# Designing a minibinder for an Acidobacteriaceae cytidyltransferase-like protein

The target, a cytidyltransferase-like domain-containing protein from an Acidobacteriaceae bacterium, possibly just one domain of it: MSLDTRSKIITEQKAAALVQNRPVKLVSGHFDPLLPQHVRELRRAAAADELLIVTVTNPPDPLLPPRARAELVAALAAVDYVIMSDAPSVQEDSAFTVKFIDLVMERHSRLST

The starting binder, 78 residues long: MSEEELEKLAKELAEEFEKFFEEFFEDEEDEESEELLKQFSDSVMEILREIREGKSPNFKDLAELYVEQFKKLLKKLR

This is the structural model for those sequences.
């Protein structure tokens, strides 16, 4: 049985137990939306002998539903588990990602007003 | 999901992005704008291939979810 993406989304309690019992790499971000640079960065973070656990956090005015973002991140082969959390995220994005997000956010802000 | 089905999904998203890009940058035709469009098109295929490589039993649904979510986002921005 392959991993179902919904089964890869776990609670913080389960993640804490995993961390205590084996090597884990922790990464966090909004993934709003999931962009190619995010995927490449997660692949580079993955290591053969570590679980990669990704925390999907929320920006103040998210563009995409948080469950959808978590499910898409969980779909990636490099990602072992995903946590949905309200914790702030500090993640550096590529120049392309920053420019694209800026354009999307600018246009979204105009539609909201 | 076959490579053909994946290419169809990617083409649909690329067409939506081209409409968005054309509308968003209508007053500026420059090398940076053309490069951004090319980077987006290449990157969509990369994500769809990564989702496929995850080998989830529901891979097709996930690929379609990505395309639909992004199409919704682009439509909201027009």
């Amino acid at each position: 049985m392959s991993l179902d993406t919904r089964s890869k989304i776990i609670t913080e309690q389960k993640a804490a137990a995993l961390v205590q019992n084996r090597p884990v790499k922790l990464v966090s971000g909004h993934f709003d939306p999931l962009l190619p640079q995010h995927v490449r960065e997660l692949r580079r973070a993955a290591a053969a002998d570590e679980l990669l656990i990704v925390t999907v956090t929320n920006p103040p005015d998210p563009l995409l539903p948080p469950r959808a973002r978590a499910e898409l991140v969980a779909a990636l082969a490099a990602v072992d588990y995903v946590i949905m959390s309200d914790a702030p995220s500090v993640q550096e994005d590529s120049a392309f990602t920053v420019k694209f997000i800026d354009l999307v956010m600018e246009r979204h802000s105009r539609l909201s007003t | 999901m076959s490579e053909e089905e994946l290419e169809k999904l990617a083409k649909e998203l690329a067409e939506e992005f081209e409409k968005f890009f054309e509308e968003f940058f209508e007053d500026e035709e420059d090398e940076e704008s053309e490069e951004l469009l090319k980077q987006f098109s290449d990157s969509v295929m990369e994500i769809l291939r990564e989702i496929r490589e995850g080998k989830s039993p529901n891979f097709k649904d996930l690929a379609e979810l990505y395309v639909e979510q992004f199409k919704k986002l682009l439509k909201k921005l027009r």

The target site combined nonpolar patches around P33 to V39, L63 to A77 and F96 to L111 with the N-terminal segment and charged residues such as R40, R43, D61 and R107. None of these binders was made or assayed, so every structure and binding effect below is a prediction.

Each design was built on, and compared with, the best one so far, which I call the working design. At first that was the starting binder, which had no reliable placement on the target.

## The binder's second and third helices

The first design combined L62->Q and L65->D in binder helix 3, where neither leucine had assignable contacts. It was expected to be a weaker binder and was dropped. Its placement stayed uncertain, so the loss of hydrophobic surface was only a possible explanation.

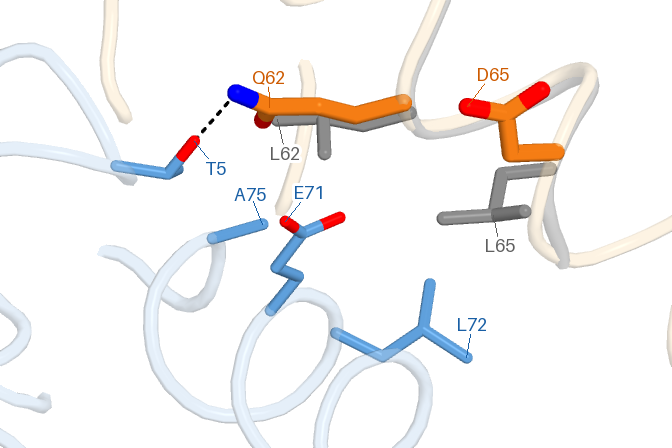
L62->Q and L65->D near target T5, E71, L72 and A75, with old side chains gray, new ones orange and target residues blue. Only one of the repeated predictions is pictured each time, with dashes for its possible hydrogen bonds; only those that persist from model to model count as bonds in the text.

Q69->E and L77->R put charges on the same helix, again at positions with no known partners. The modelled interface deteriorated. With no dependable pose, neither mutation could be singled out.

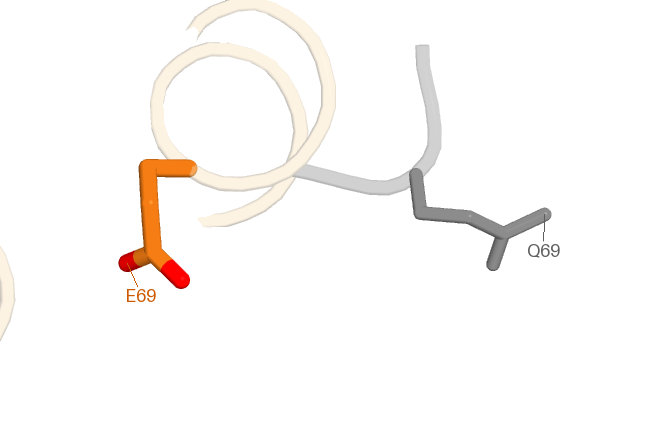
Q69->E, with the old binder overlaid on the new pose and no target residue near enough to draw.

In helix 2, I47->W enlarged a side chain whose contacts were likewise unknown. A weaker binder was expected, and the starting sequence stayed. The pose remained too uncertain to show why.

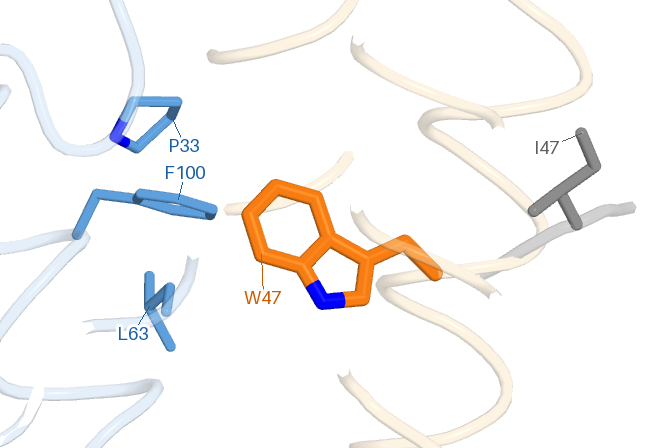
I47->W near target P33, L63 and F100, with the old binder overlaid on the new pose.

## Binder position 57 and the target's P36 patch

P57->E replaced a proline, also without assignable contacts, in the loop between helices 2 and 3. The modelled interface improved, and this became the working design. The binder now had a credible pose, although E57 sat near the like-charged target D4. That contact could not explain the gain; perhaps removing proline let the loop adopt a more suitable shape.

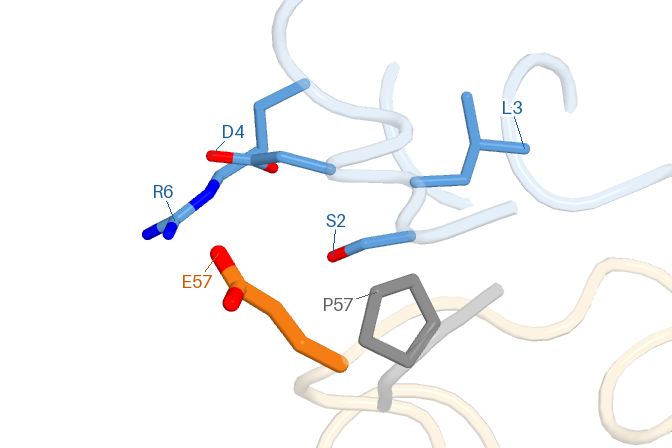
P57->E beside target S2, L3, D4 and R6.

I47->V trimmed a methyl group from a side chain resting against target P36 and V39. This design was expected to be a much stronger binder and was carried forward. Valine kept both partners, while binder F25 gained contact with target L111, binder E50 reached target L76, and binder S33 hydrogen-bonded to target R107. The smaller residue probably let the whole binder seat better, consistent with tryptophan's poor showing here.

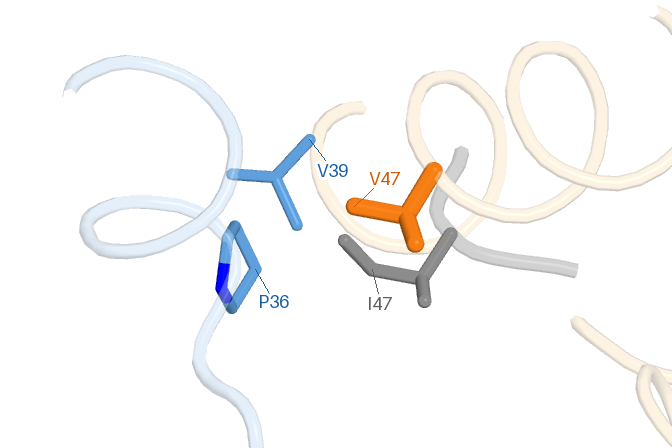
I47->V against target P36 and V39.

## The edges near target D61 and R107

Binder K76 lay against target L63 and formed a salt bridge and a backbone hydrogen bond with target D61. With K76->R, the modelled interface was essentially unchanged, so lysine stayed. Arginine preserved those interactions and added a hydrogen bond to the target P62 backbone. Either long, positive side chain apparently served.

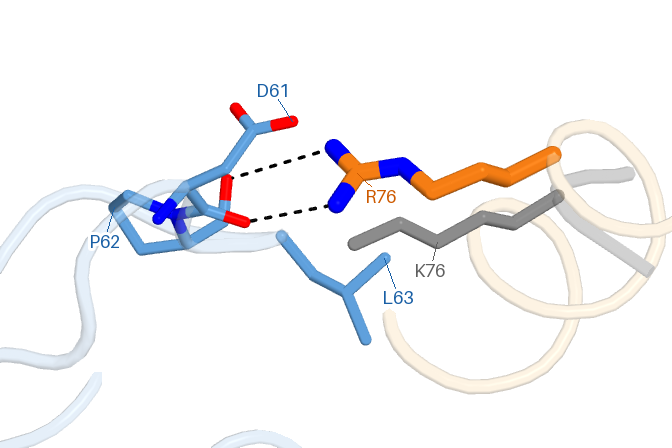
K76->R beside target D61, P62 and L63.

D30->H removed a binder loop aspartate that had paired with target R107. Predicted binding held about level, and the mutation was not kept. Histidine found no lasting partner, and binder F25 lost target H108, but binder E29 took over the salt bridge. The neighboring acid may have made D30 dispensable.

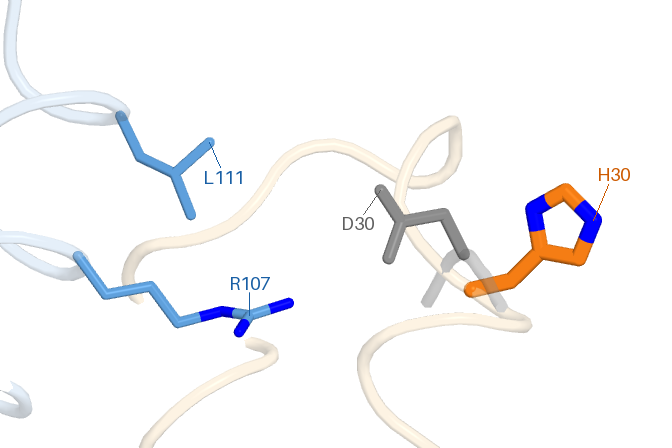
D30->H near target R107 and L111.

## The central helical face

S43->L and I51->V changed helix 2 residues touching target P36 and A75, respectively. The modelled interface deteriorated sharply, and both were discarded. L43 kept P36 and reached target F96, and V51 kept A75, but binder K72 and L73 lost target L64 and F100. A bulkier residue at 43 may have shifted the binder, though the shorter one at 51 could also have been responsible.

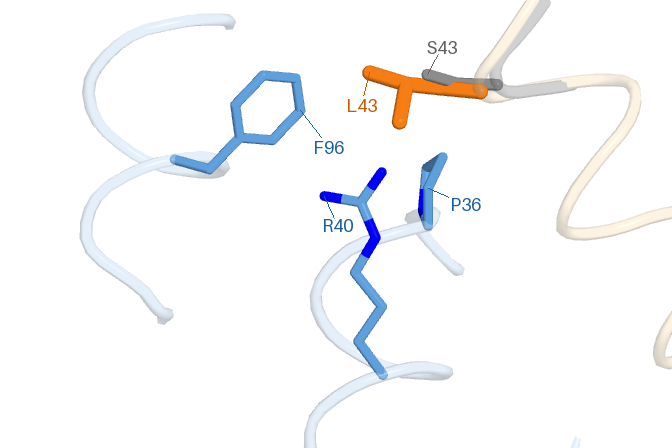
S43->L beside target P36, R40 and F96.

Next came S33->W and Q69->I. Binder S33 had hydrogen-bonded to target R107, while Q69 had touched target P33, L34 and L64 and hydrogen-bonded to the L34 backbone. The design was expected to bind about as well as before and was set aside. W33 had no stable contact, and I69 retained only P33 and L64. New contacts from binder V47 to target L34 and L35 may have helped offset the lost hydrogen bonds.

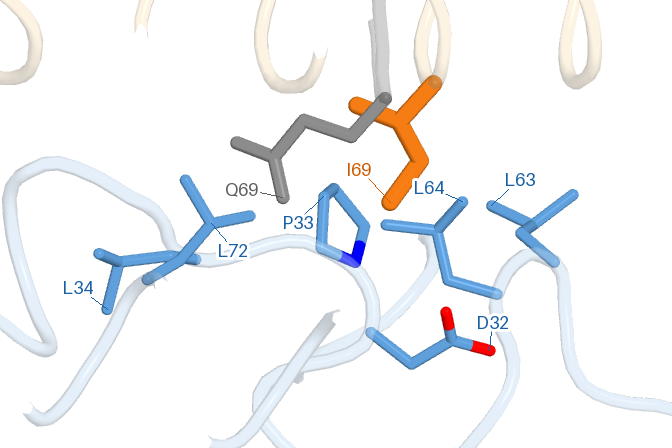
Q69->I among target residues including P33, L34 and L64.

D27->G altered a binder loop residue with no regular partner, and L62->K replaced a leucine lying against target T5 and E71. The pair was expected to be a far weaker binder and was dropped. Yet K62 hydrogen-bonded to T5, formed a salt bridge with E71 and touched target A75. The cost of partly burying a charge may have outweighed those interactions, or glycine may have loosened the loop.

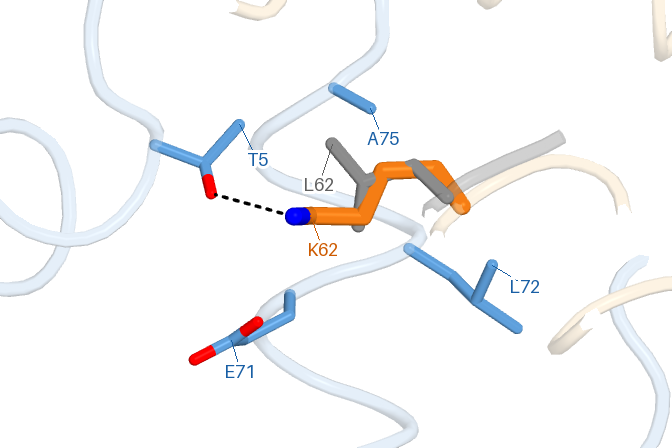
L62->K near target T5, E71, L72 and A75.

F25->E and Y66->A removed two aromatic rings. Binder F25 had covered target R107, H108 and L111, and Y66 had contacted target L34 and L72, with a hydrogen bond to the L34 backbone. The modelled interface came out much the same, leaving the working design in place. E25 kept only L111, and A66 just grazed L72. New contacts, including binder L36 with target R107, possibly compensated.

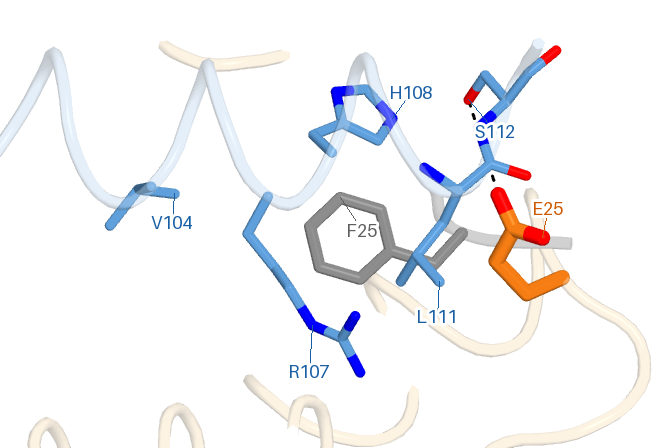
F25->E near target R107, H108 and L111.

Another design paired F20->L, at a helix 1 residue touching target V104, with Y66->F, which removed the hydrogen-bonding hydroxyl. Here the modelled interface deteriorated, and neither mutation was retained. L20 had no consistent target contact, and F66 only brushed target L34 and L72. Since alanine at 66 had been tolerated, I suspected F20->L, although no design isolated it.

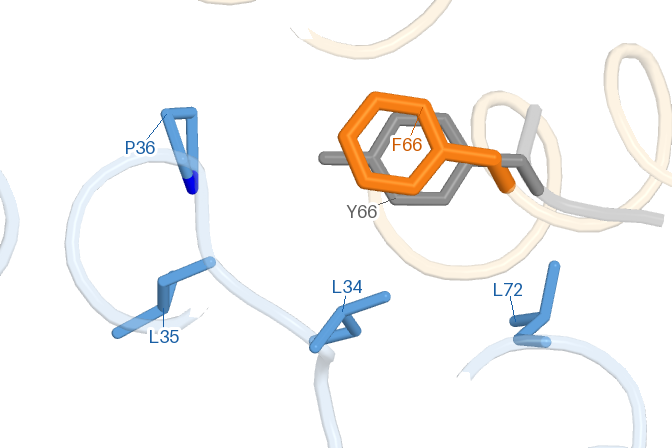
Y66->F beside target L34, L35, P36 and L72.

## The target's N-terminal segment and its neighbors

E57->R reversed the charge of a binder residue that by now hydrogen-bonded to target S2. The result was expected to be a weaker binder, so glutamate stayed. R57 lost that bond and sat near target R6, while binder E50, Q69 and L73 each lost a contact. Repulsion from R6 was a plausible cause.

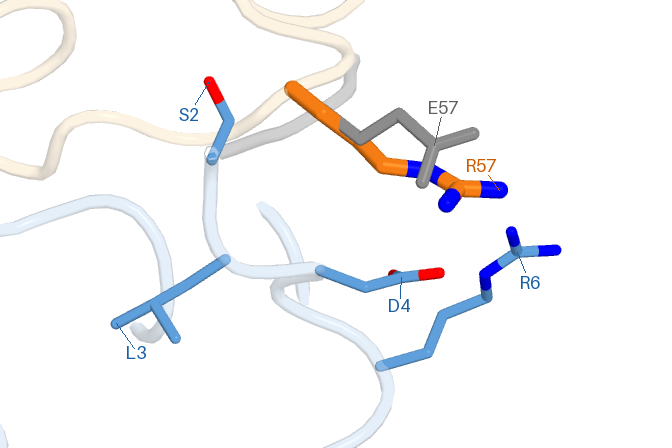
E57->R beside target S2, L3, D4 and R6.

I51->L and N58->I changed a binder residue touching target A75 and another that only skimmed target T5. The modelled interface improved, making this the working design. L51 reached target L72 and L76, and I58 lay against target R6. Binder K55 gained a backbone-to-backbone hydrogen bond with target L3, and binder S56 hydrogen-bonded to T5. Better nonpolar packing and a closer-fitting loop probably outweighed losses such as the salt bridge from binder E46 to target R43, though the credit could not be divided between the mutations.

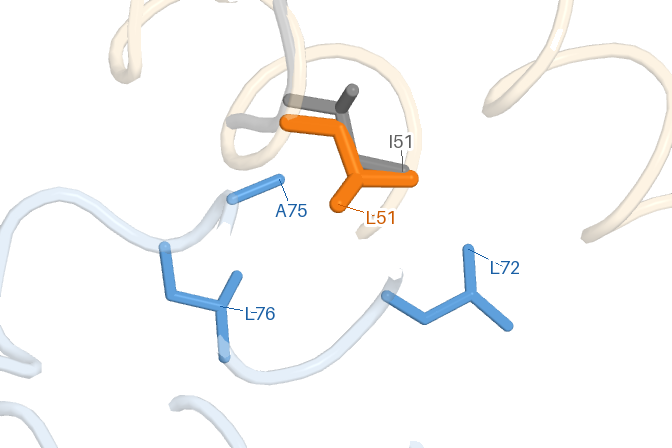
I51->L near target L72, A75 and L76.

E32->S changed a binder residue with no persistent contact, and K55->G accompanied it at the residue whose backbone bonded to target L3. A weaker binder was expected, and the pair was dropped. S32 only grazed target L111, G55 lost the hydrogen bond, and binder E57 lost a salt bridge it had been making with target R6. That suggested a disturbed loop.

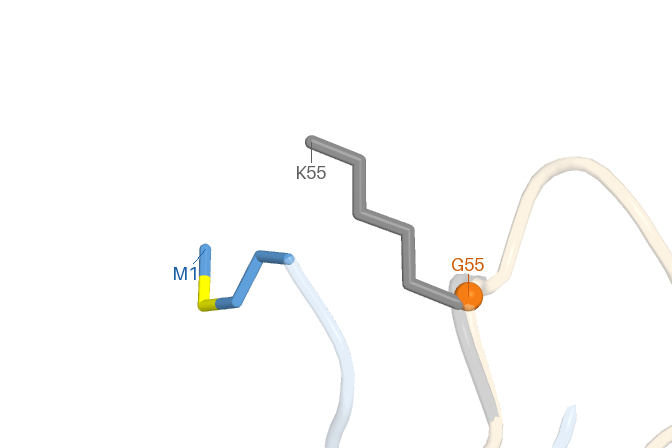
K55->G, from the design also carrying E32->S, near target M1.

K55->G was then tried alone, at the same L3-bonded position. The modelled interface again deteriorated, so lysine remained. Both the L3 hydrogen bond and the E57 salt bridge disappeared, showing that this mutation sufficed. Glycine can make the same backbone bonds as lysine, so its extra flexibility was the likely problem.

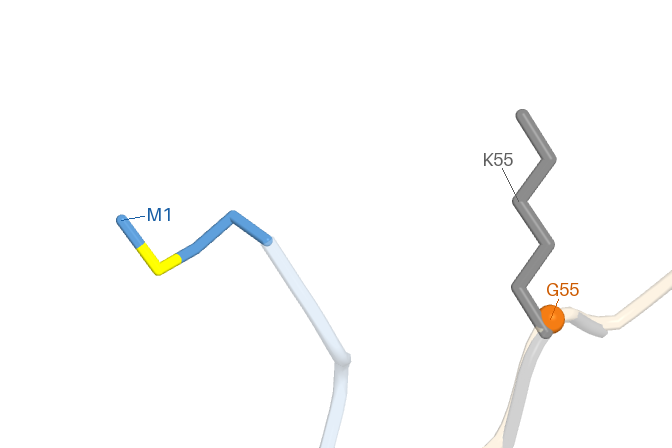
K55->G on its own, near target M1.

E57->P restored the original proline, alongside L77->I. Binder E57 had touched target L3 and D4, bonded backbone-to-backbone with L3 and paired with R6. Binder L77 had contacted target V104, M105 and H108, with a backbone hydrogen bond to H108. This design was expected to be a weaker binder and was discarded. P57 kept only D4, and I77 touched just target I101 and V104. Proline lacks both a backbone NH and a charge, which fitted the earlier results at 57, but L77->I may have contributed too.

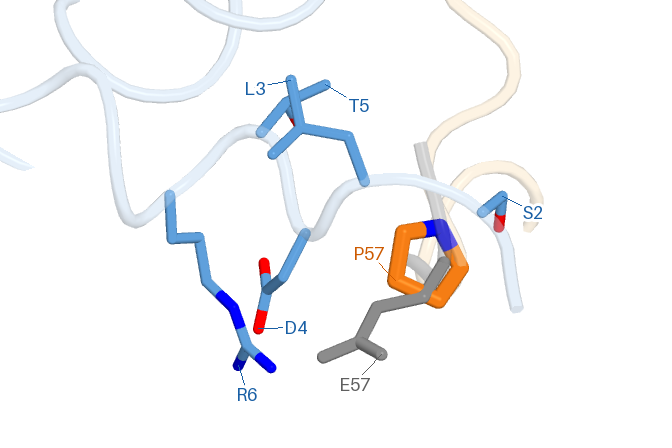
E57->P beside target residues S2 through R6.

E46->Q neutralized a binder residue that touched target P36 and formed a salt bridge with R40. It came with G54->F, where glycine had lightly brushed target L3, T5, A75 and A77. The modelled interface deteriorated greatly, and both were rejected. Q46 had no lasting contact, F54 leaned on A77, and binder E50, L51 and S56 lost packing with target V39, L72 and T5. The ring may have wedged the surfaces apart, although the lost salt bridge could also have mattered.

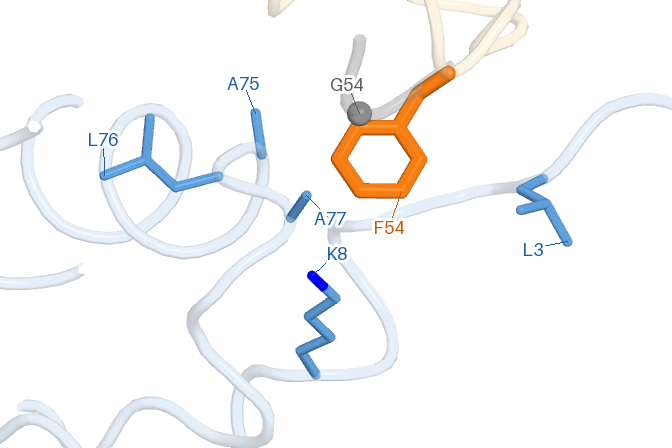
G54->F near target L3, K8, A75, L76 and A77.

## What this target wants from a binder

The best design carried I47->V, I51->L, P57->E and N58->I. It had a confidently modelled interface and was expected to be a much stronger binder than the start.

Its sequence: MSEEELEKLAKELAEEFEKFFEEFFEDEEDEESEELLKQFSDSVMEVLRELREGKSEIFKDLAELYVEQFKKLLKKLR

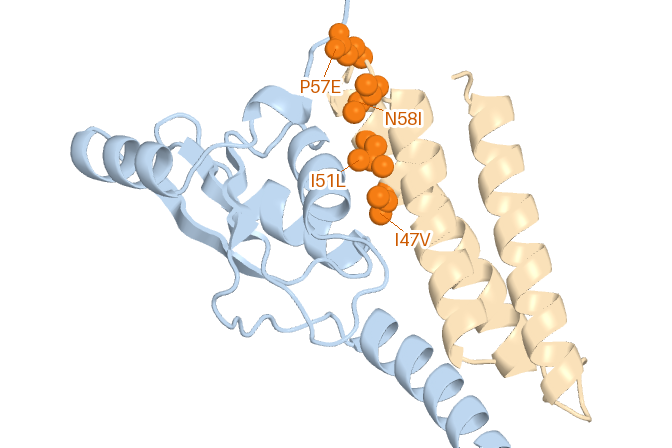
The final complex, with the target pale blue, the binder pale orange and side chains that differ from the start as orange spheres.

The predictions favored well-fitted nonpolar side chains in the center: binder V47 against target P36 and V39, L51 against target L72 and L76, and L62 and L65 near target L72. Binder F17, F21 and F40 covered target F100, though they were never varied, and L77 met target V104 to H108.

At the target's N-terminus, they favored a binder loop able to hydrogen-bond to the L3 backbone, with no glycine at 55, glutamate at 57 and isoleucine at 58, the last supported only together with L51. Around the rim, binder E46 and E50 complemented target R40 and R43, while lysine or arginine at 76 suited target D61. Binder positions 25, 30, 33, 66 and 69 tolerated the substitutions in some designs without a predicted gain.

The predictions argued against tryptophan at 47, proline or arginine at 57, and glycine at 55. Less certainly, since these mutations came in pairs, they disfavored bulk at 43 and 54, polar residues at 62, 65 and 77, shrinking F20 and neutralizing E46. Added contacts at a mutated residue were no guarantee of improvement; the favored designs appeared to fit better across the interface.